# Nanobody substitutions against Thermotoga maritima glucokinase

The target is glucokinase (glk) from Thermotoga maritima.

Target sequence: MPKLKLIGVDLGGTTFSVGLVSEDGKILKKVTRDTLVENGKEDVIRRIAETILEVSDGEEAPYVGIGSPGSIDRENGIVRFSPNFPDWHNVPLTDELAKRTGKKVFLENDANAFVLGEKWFGAGRGHDHIVALTLGTGIGGGVVTHGYLLTGRDGIGAELGHVVVEPNGPMCNCGTRGCLEAVASATAIRRFLREGYKKYHSSLVYKLAGSPEKADAKHLFDAARQGDRFALMIRDRVVDALARAVAGYIHIFNPEIVIIGGGISRAGEILFGPLREKVVDYIMPSFVGTYEVVASPLVEDAGILGAASIIKERIGG

Starting nanobody, numbered sequentially rather than by an antibody scheme: EVQLVESGGGLVQPGGSLRLSCAASGFTFSYYDMYWVRQAPGKGLEWVSEISTDSGYTKYPDSVKGRFTISRDNAKNTLYLQMNSLRPEDTAVYYCAREEYDWESGEYTPDYRGQGTLVTVSS

Predicted starting complex, target first:
Amino acid sequence: MPKLKLIGVDLGGTTFSVGLVSEDGKILKKVTRDTLVENGKEDVIRRIAETILEVSDGEEAPYVGIGSPGSIDRENGIVRFSPNFPDWHNVPLTDELAKRTGKKVFLENDANAFVLGEKWFGAGRGHDHIVALTLGTGIGGGVVTHGYLLTGRDGIGAELGHVVVEPNGPMCNCGTRGCLEAVASATAIRRFLREGYKKYHSSLVYKLAGSPEKADAKHLFDAARQGDRFALMIRDRVVDALARAVAGYIHIFNPEIVIIGGGISRAGEILFGPLREKVVDYIMPSFVGTYEVVASPLVEDAGILGAASIIKERIGG
Amino acid sequence: EVQLVESGGGLVQPGGSLRLSCAASGFTFSYYDMYWVRQAPGKGLEWVSEISTDSGYTKYPDSVKGRFTISRDNAKNTLYLQMNSLRPEDTAVYYCAREEYDWESGEYTPDYRGQGTLVTVSS
Repeated sequence: MPKLKLIGVDLGGTTFSVGLVSEDGKILKKVTRDTLVENGKEDVIRRIAETILEVSDGEEAPYVGIGSPGSIDRENGIVRFSPNFPDWHNVPLTDELAKRTGKKVFLENDANAFVLGEKWFGAGRGHDHIVALTLGTGIGGGVVTHGYLLTGRDGIGAELGHVVVEPNGPMCNCGTRGCLEAVASATAIRRFLREGYKKYHSSLVYKLAGSPEKADAKHLFDAARQGDRFALMIRDRVVDALARAVAGYIHIFNPEIVIIGGGISRAGEILFGPLREKVVDYIMPSFVGTYEVVASPLVEDAGILGAASIIKERIGG
Repeated sequence: EVQLVESGGGLVQPGGSLRLSCAASGFTFSYYDMYWVRQAPGKGLEWVSEISTDSGYTKYPDSVKGRFTISRDNAKNTLYLQMNSLRPEDTAVYYCAREEYDWESGEYTPDYRGQGTLVTVSS
């Protein structure tokens, strides 16, 4: 029997990507387009549908998985709202795309799609109890427990980036203080680096970046590897925040594996070494040795693979 | 809740010395630059000293430079101000303050402060 191909759509506010994916997670073709949200939702939906058809031309690919930012109704395939799409209110995305493509379309939140991508194609393979974080502009998270995606009563569960890790800490865009996202995201790191320039302008971070406005997580970790005092101070704050959050997830979910993706996870052992050590400081002794903390292997492909994995989750494989 | 509890104030003669302490709790003290500010009777708040998280940077206005020394002990969550050669114009309520990042403006301000400790320099 010929193997079916999977179509993954990684929908973002700036760009969207559509990938043709083999059943074992190999990306066979990928097309990226500007989302052009300002042109209106009909234009966005039309261009996604056109791209789906382009990517799948000549292929046996009857199913589409879509990872979307924001609040979604996964049962009915509706995007309720998203900050990335200000004019989107209860958009029947799967129905609109099915009409235009002739394909069966499944929708999931982008952070939940990430943990599903890890379950089906990444470091979560063979595990029924997975916690996943993506450390990017914000912090998204997802949980698989007993082999199933954790969604909560209203489908909005597993907001892992919004656990409070610094009491009375930095303000978060969600309206609270000290969320993991407010300390450990790429945005948080850029903010710390911009704020620190007045007092730490001699730091290697700024030499590597060329200016405080250009300083980012890459410059932070490069400087930290070279022993820069200011870079290590910020790295330690990020590690402590992550360790506190991960310890909480370990206690609540008893996971086999904690997977950390997104751009910041590319820092490697300058981040993961101290993180693994610090987690032990915050967990009950009974949890020592019950979990692994690893970088996501999916890297750039995580969005498309996450979206494609929705298909595997909904139809069993 | 952020708590900053100042102590060590009192009455002292001109030329005398005092050491103020500030006990911090409710936040990760070592992550924040700290300040001393003061308010003389009928006056606004005046910045008195600033210290970075690692004590590698300190700053003083000309009015107190050379007489006051800020320090911190991150292991004890405590901020200090050593005040020497005190003058009658140093009479004020002294507050320790934590730097606050205002997300809306994108700037730090010293918005958190304690109840203060009164320093009176008088014959």

Every structure and binding outcome here is a computed prediction, not a measurement.

## Y31S+E100S+P110F

Q: Will Y31S+E100S+P110F let the binder engage the target more strongly?

A: No, it is predicted to engage less strongly. The binder loses an aromatic ring in CDR1, and an acid and a proline in CDR3. Neither design can be placed reliably on the target, so contacts cannot explain the difference. The starting design remains the current lead.

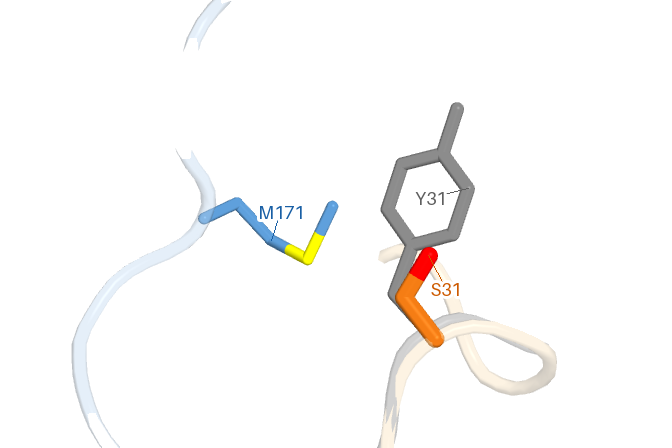
Y31S near target M171, with the old binder laid onto the new pose (old side chain gray, new one orange, target residues blue). In every panel, a dashed line is a polar contact in that particular model; the text counts only contacts that most of the models share.

## T53I+Y101W+P110F

Q: Is binding gained or reduced with T53I+Y101W+P110F?

A: Neither; predicted binding is essentially unchanged. These substitutions put larger hydrophobic side chains in CDR2 and CDR3, but the binding mode stays uncertain, and none is carried forward.

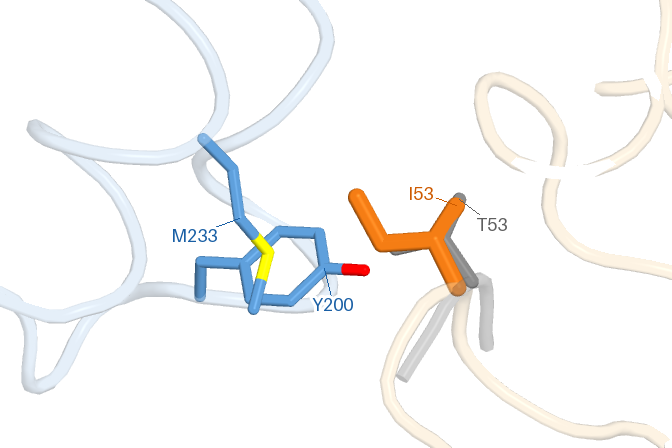
T53I with target Y200 and M233.

## S30R+Y31W+W103E

Q: If we make S30R+Y31W+W103E, do we lose affinity?

A: No, predicted affinity rises greatly, and this candidate becomes the current lead. A credible pose now emerges. In CDR1, binder R30 forms a salt bridge with target D240, while binder W31 lays its broad ring against target D236, R237 and D240. A charge pair beside a large packing surface plausibly anchors the loop on this helix.

The gain comes despite like charges meeting: binder R30 is near target K278, and E103 in CDR3 is near target E195. No substitution can be credited alone.

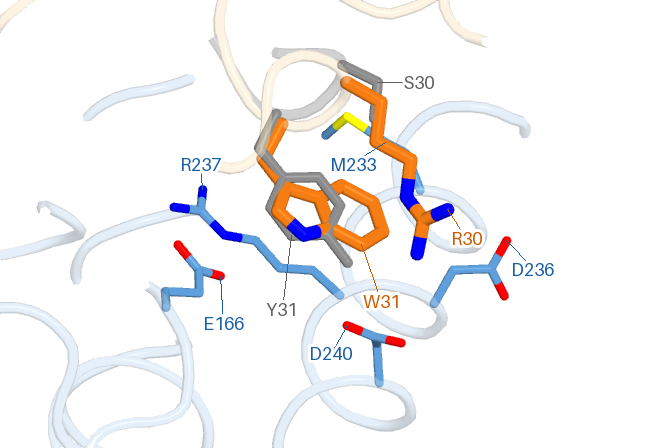
Y31W and S30R with target E166, M233, D236, R237 and D240.

## F27L+R30K+D54W+E99Q

Q: What's the binding verdict on F27L+R30K+D54W+E99Q?

A: Unfavorable: much weaker predicted binding, so the current lead stands. The substitutions alter a salt-bridging residue in each CDR: binder R30, D54 and E99 pair with target D240, R229 and K199, respectively. Binder F27 only grazes target P167. Tryptophan and glutamine cannot supply the acids' negative charge, which may be why this candidate has no dependable pose.

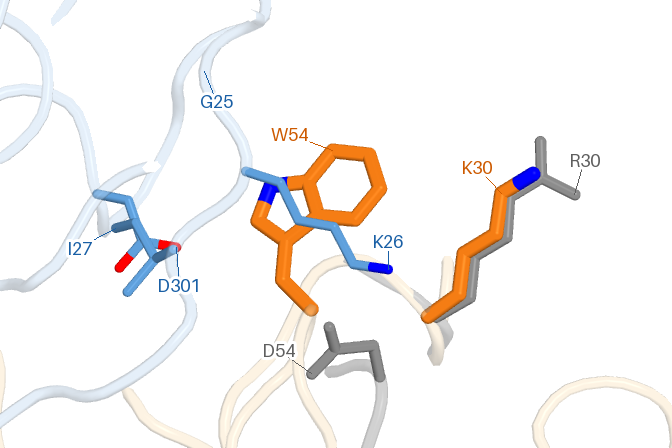
D54W and R30K with target G25, K26, I27 and D301, the old binder laid onto the new pose.

## T28W+D33Y+S52F+E103D

Q: Is T28W+D33Y+S52F+E103D something we'd regret ordering, binding-wise?

A: Probably; modelled binding gets far worse, and we keep the current lead. There, D33 in CDR1 forms a salt bridge with target K199 and a hydrogen bond with target Y200, against which S52 in CDR2 also rests. Aromatic replacements remove the charge and may crowd this patch.

Binder T28, which brushes target E166 and P167, also grows considerably, while binder E103, near target E195, shortens but stays acidic. The new pose is too uncertain to assign blame.

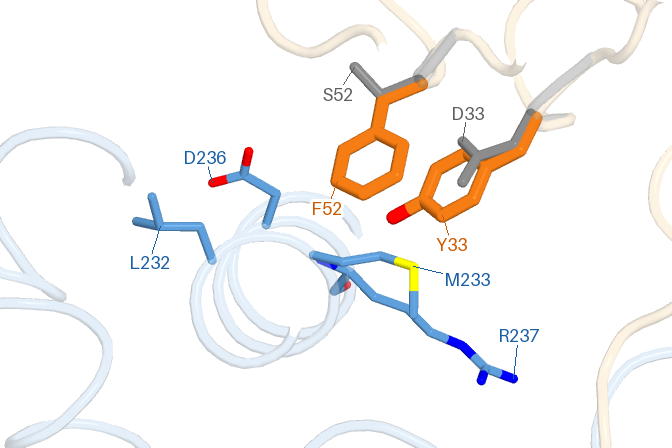
D33Y and S52F with target L232, M233, D236 and R237, the old binder laid onto the new pose.

## T28I+E100D+E104S+P110F

Q: Would the T28I+E100D+E104S+P110F candidate bind the target less well than the current lead?

A: No, it is expected to bind slightly better, and all four substitutions are kept. In CDR1, I28 packs against target loop residues E166 and P167, which threonine only brushed, and nearby binder Y32 gains a hydrogen bond to target R237.

In CDR3, shortening E100 to aspartate reduces a salt bridge with target R177 to a glancing contact. Binder positions 104 and 110 have no lasting contact before or after. Better CDR1 packing may outweigh the lost bridge.

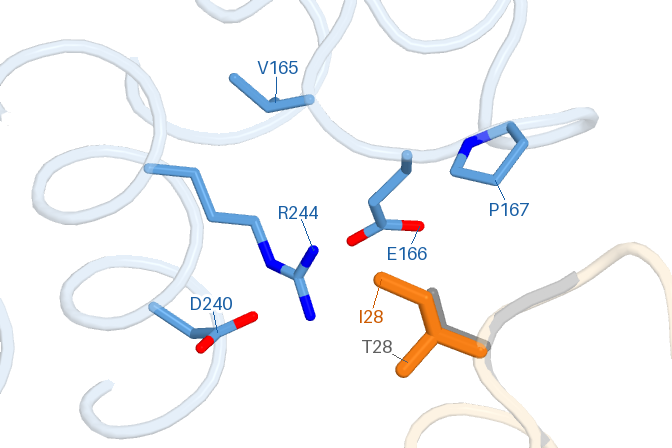
T28I with target V165, E166, P167, D240 and R244.

## T53H

Q: Will T53H let the binder engage the target more strongly?

A: No, far less strongly in the prediction, so threonine stays. In CDR2, T53 rests against target M233. Histidine keeps that contact and adds target Y200, so the contacts alone do not explain the drop. Perhaps a rigid, polar ring fits poorly between these largely hydrophobic side chains.

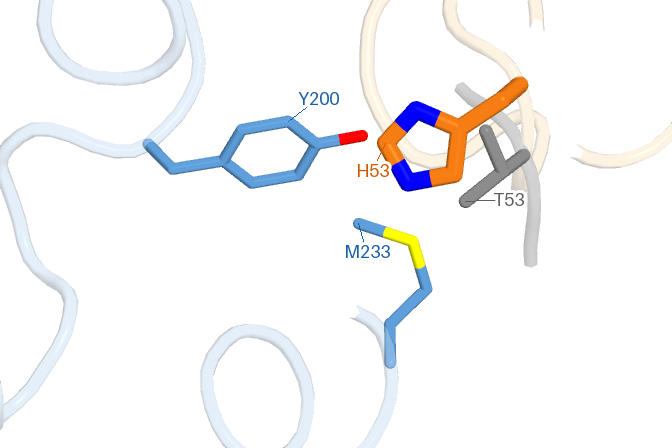
T53H with target Y200 and M233.

## D100Y+Y108R

Q: Is binding gained or reduced with D100Y+Y108R?

A: Predicted binding is sharply reduced, and the current lead stands. In its CDR3, D100 only skims target R177, while Y108 hydrogen-bonds to the backbone of target E195. The candidate has no trustworthy pose. Losing that tyrosine may matter, as may making the loop more positive beside a surface rich in lysine and arginine.

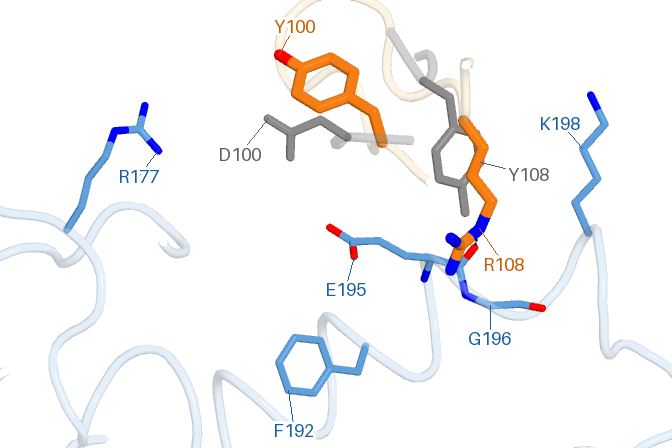
Y108R and D100Y with target R177, F192, E195, G196 and K198.

## T53L+K59E+Y112H

Q: If we make T53L+K59E+Y112H, do we lose affinity?

A: No, we gain a little computed affinity, making this the current lead. Binder L53 packs against target M233 as threonine did, and its nonpolar side chain plausibly suits methionine better. Position 59 in CDR2 has no stable contact either way, and H112 in CDR3 gives up tyrosine's faint touch on target R177.

Elsewhere, binder E103 gains packing against target R191 and a salt bridge with target R194. The improvement cannot be traced to one substitution.

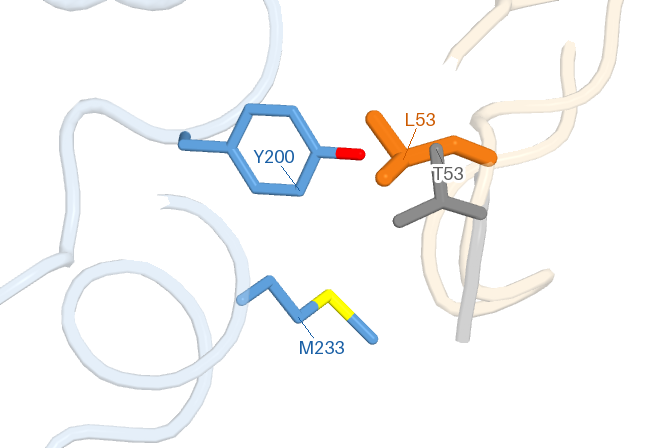
T53L with target Y200 and M233.

## Y32I+D54M

Q: What's the binding verdict on Y32I+D54M?

A: Unfavorable: modelled binding is much weaker, and neither substitution is kept. Binder M54 packs against target Y200, F230 and M233, but forfeits aspartate's salt bridge with target R229. In CDR1, I32 still grazes target R237 but loses tyrosine's light contacts with target E166, N168, G169 and P170.

Binder Y35 gains a hydrogen bond to target K199, but CDR3 loosens: Y101 loses its packing on target E195, and E103 its hold on target R191 and R194. The added hydrophobic contact apparently cannot repay these losses.

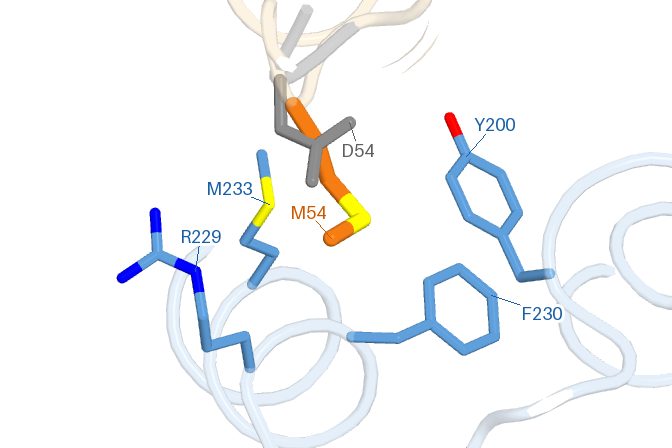
D54M with target Y200, R229, F230 and M233.

## L53M+S104E

Q: Is L53M+S104E something we'd regret ordering?

A: No, it slightly improves predicted binding and becomes the current lead. Binder M53 lies against target M233 as leucine did, and E104 restores the original CDR3 residue without making a steady contact. The unchanged contacts leave the gain unexplained, though flexible methionine might settle more comfortably, or the extra negative charge might suit this basic surface.

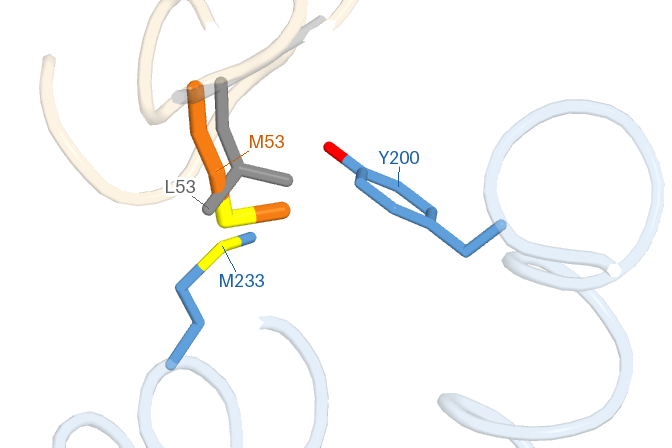
L53M with target Y200 and M233.

## R30K

Q: Would the R30K candidate bind the target less well than the current lead?

A: No, it is predicted to bind about as well, and arginine stays. Lysine at this CDR1 position loses the salt bridge with target D240 and remains near target K278, but escapes the like charge of target R244. Binder D54 also loses its backbone hydrogen bond to target R229, and binder E103 its bridge to target R194. Reduced repulsion may offset these losses; either way, the bridge to target D240 looks dispensable.

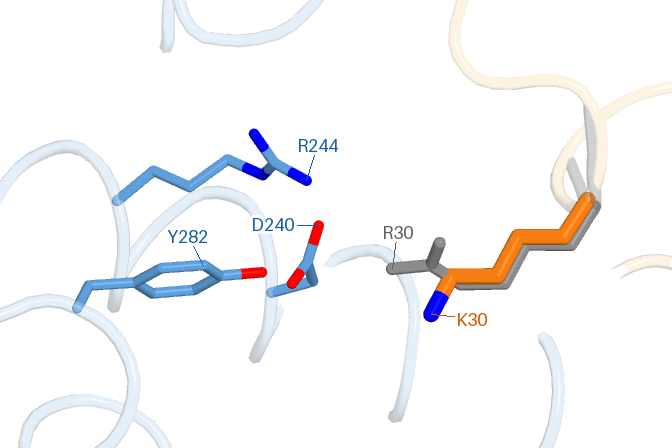
R30K with target D240, R244 and Y282.

## R30W

Q: Will R30W let the binder engage the target more strongly?

A: No, computed binding is far weaker, and the current lead stands. Binder W30 packs against target D236, R237 and D240, the patch that binder W31 occupies in the current lead. Neighboring contacts shift: binder W31 gains packing on target E166 and a hydrogen bond to target D240, and binder I28 trades target E166 for R244. Binder V2 and G26 lose their contacts with target N168.

Since lysine gives up the same salt bridge without a clear cost, the likelier problem is tryptophan's bulk displacing CDR1.

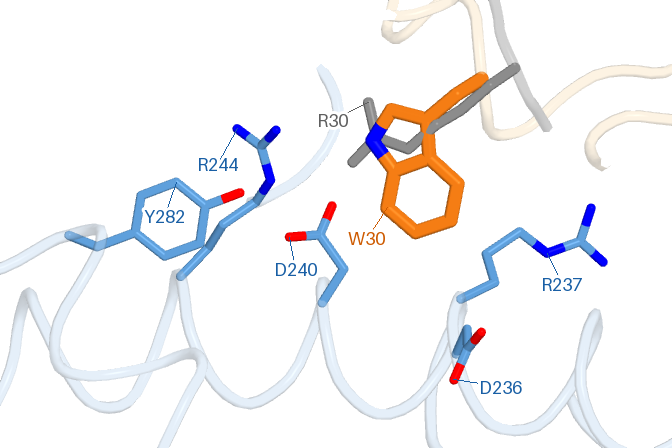
R30W with target D236, R237, D240, R244 and Y282.

## Y101R+S105T+H112Y

Q: Is binding gained or reduced with Y101R+S105T+H112Y?

A: Neither; expected binding is about the same, so these CDR3 substitutions are not adopted. Binder R101 packs against target E195 as tyrosine did, and binder position 105 still makes no steady contact. Binder Y112 packs against and hydrogen-bonds to target R177.

Binder E50 gains a salt bridge with target K198, and binder M53 gains packing and a backbone hydrogen bond with target Y200. However, binder R30 loses its bridge to target D240, along with its proximity to target K278, and binder W31 stops packing on that aspartate. Gains and losses seem to cancel.

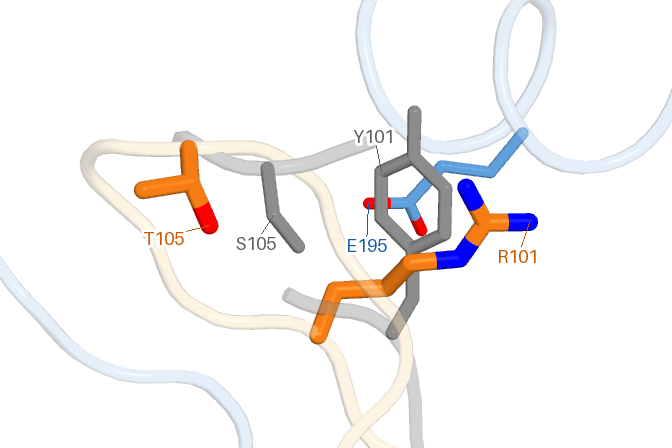
Y101R and S105T with target E195.

## T28I+S30R+Y31W+T53M+K59E+E100D+W103E+P110F+Y112H

The best design overall is the candidate produced by L53M+S104E, which carries these substitutions relative to the start. It is predicted to bind far better than the starting nanobody, with moderate confidence in the modelled interface.

Final sequence: EVQLVESGGGLVQPGGSLRLSCAASGFIFRWYDMYWVRQAPGKGLEWVSEISMDSGYTEYPDSVKGRFTISRDNAKNTLYLQMNSLRPEDTAVYYCAREDYDEESGEYTFDHRGQGTLVTVSS

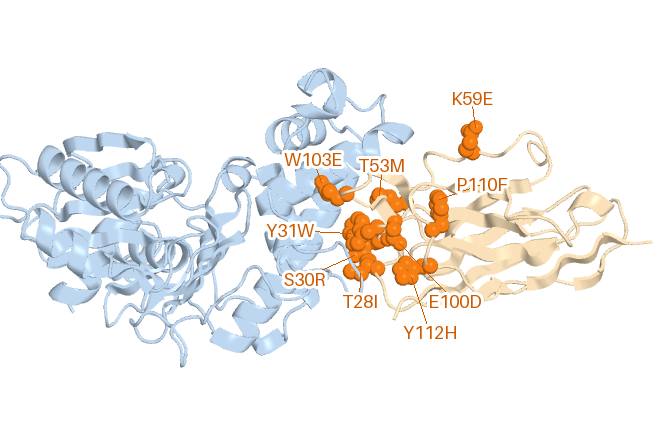
The whole final complex, with the target pale blue, the binder pale orange and side chains that differ from the start as orange spheres.

## What this target wants from a binder

In CDR1, the predictions favor hydrophobic I28 against target E166 and P167, and aromatic W31 against target D236, R237 and D240. Binder position 30 accepts either arginine or lysine.

They also favor acids facing the target's basic residues: binder D33, E50 and E99 around target K199, binder D54 at target R229, and binder E103 at target R191 and R194. Binder position 53 does best with methionine or leucine against target M233. Small S52 in CDR2 sits against target Y200, and Y108 in CDR3 engages target E195 and K198. Most of these preferences are inferred from grouped substitutions or modelled contacts.

The clearest things to avoid, each tested alone, are tryptophan at binder position 30 and histidine at 53. The predictions also disfavor combinations that remove the acids at binder positions 33, 54 or 99, or replace Y108, and they do not reliably reward added contacts.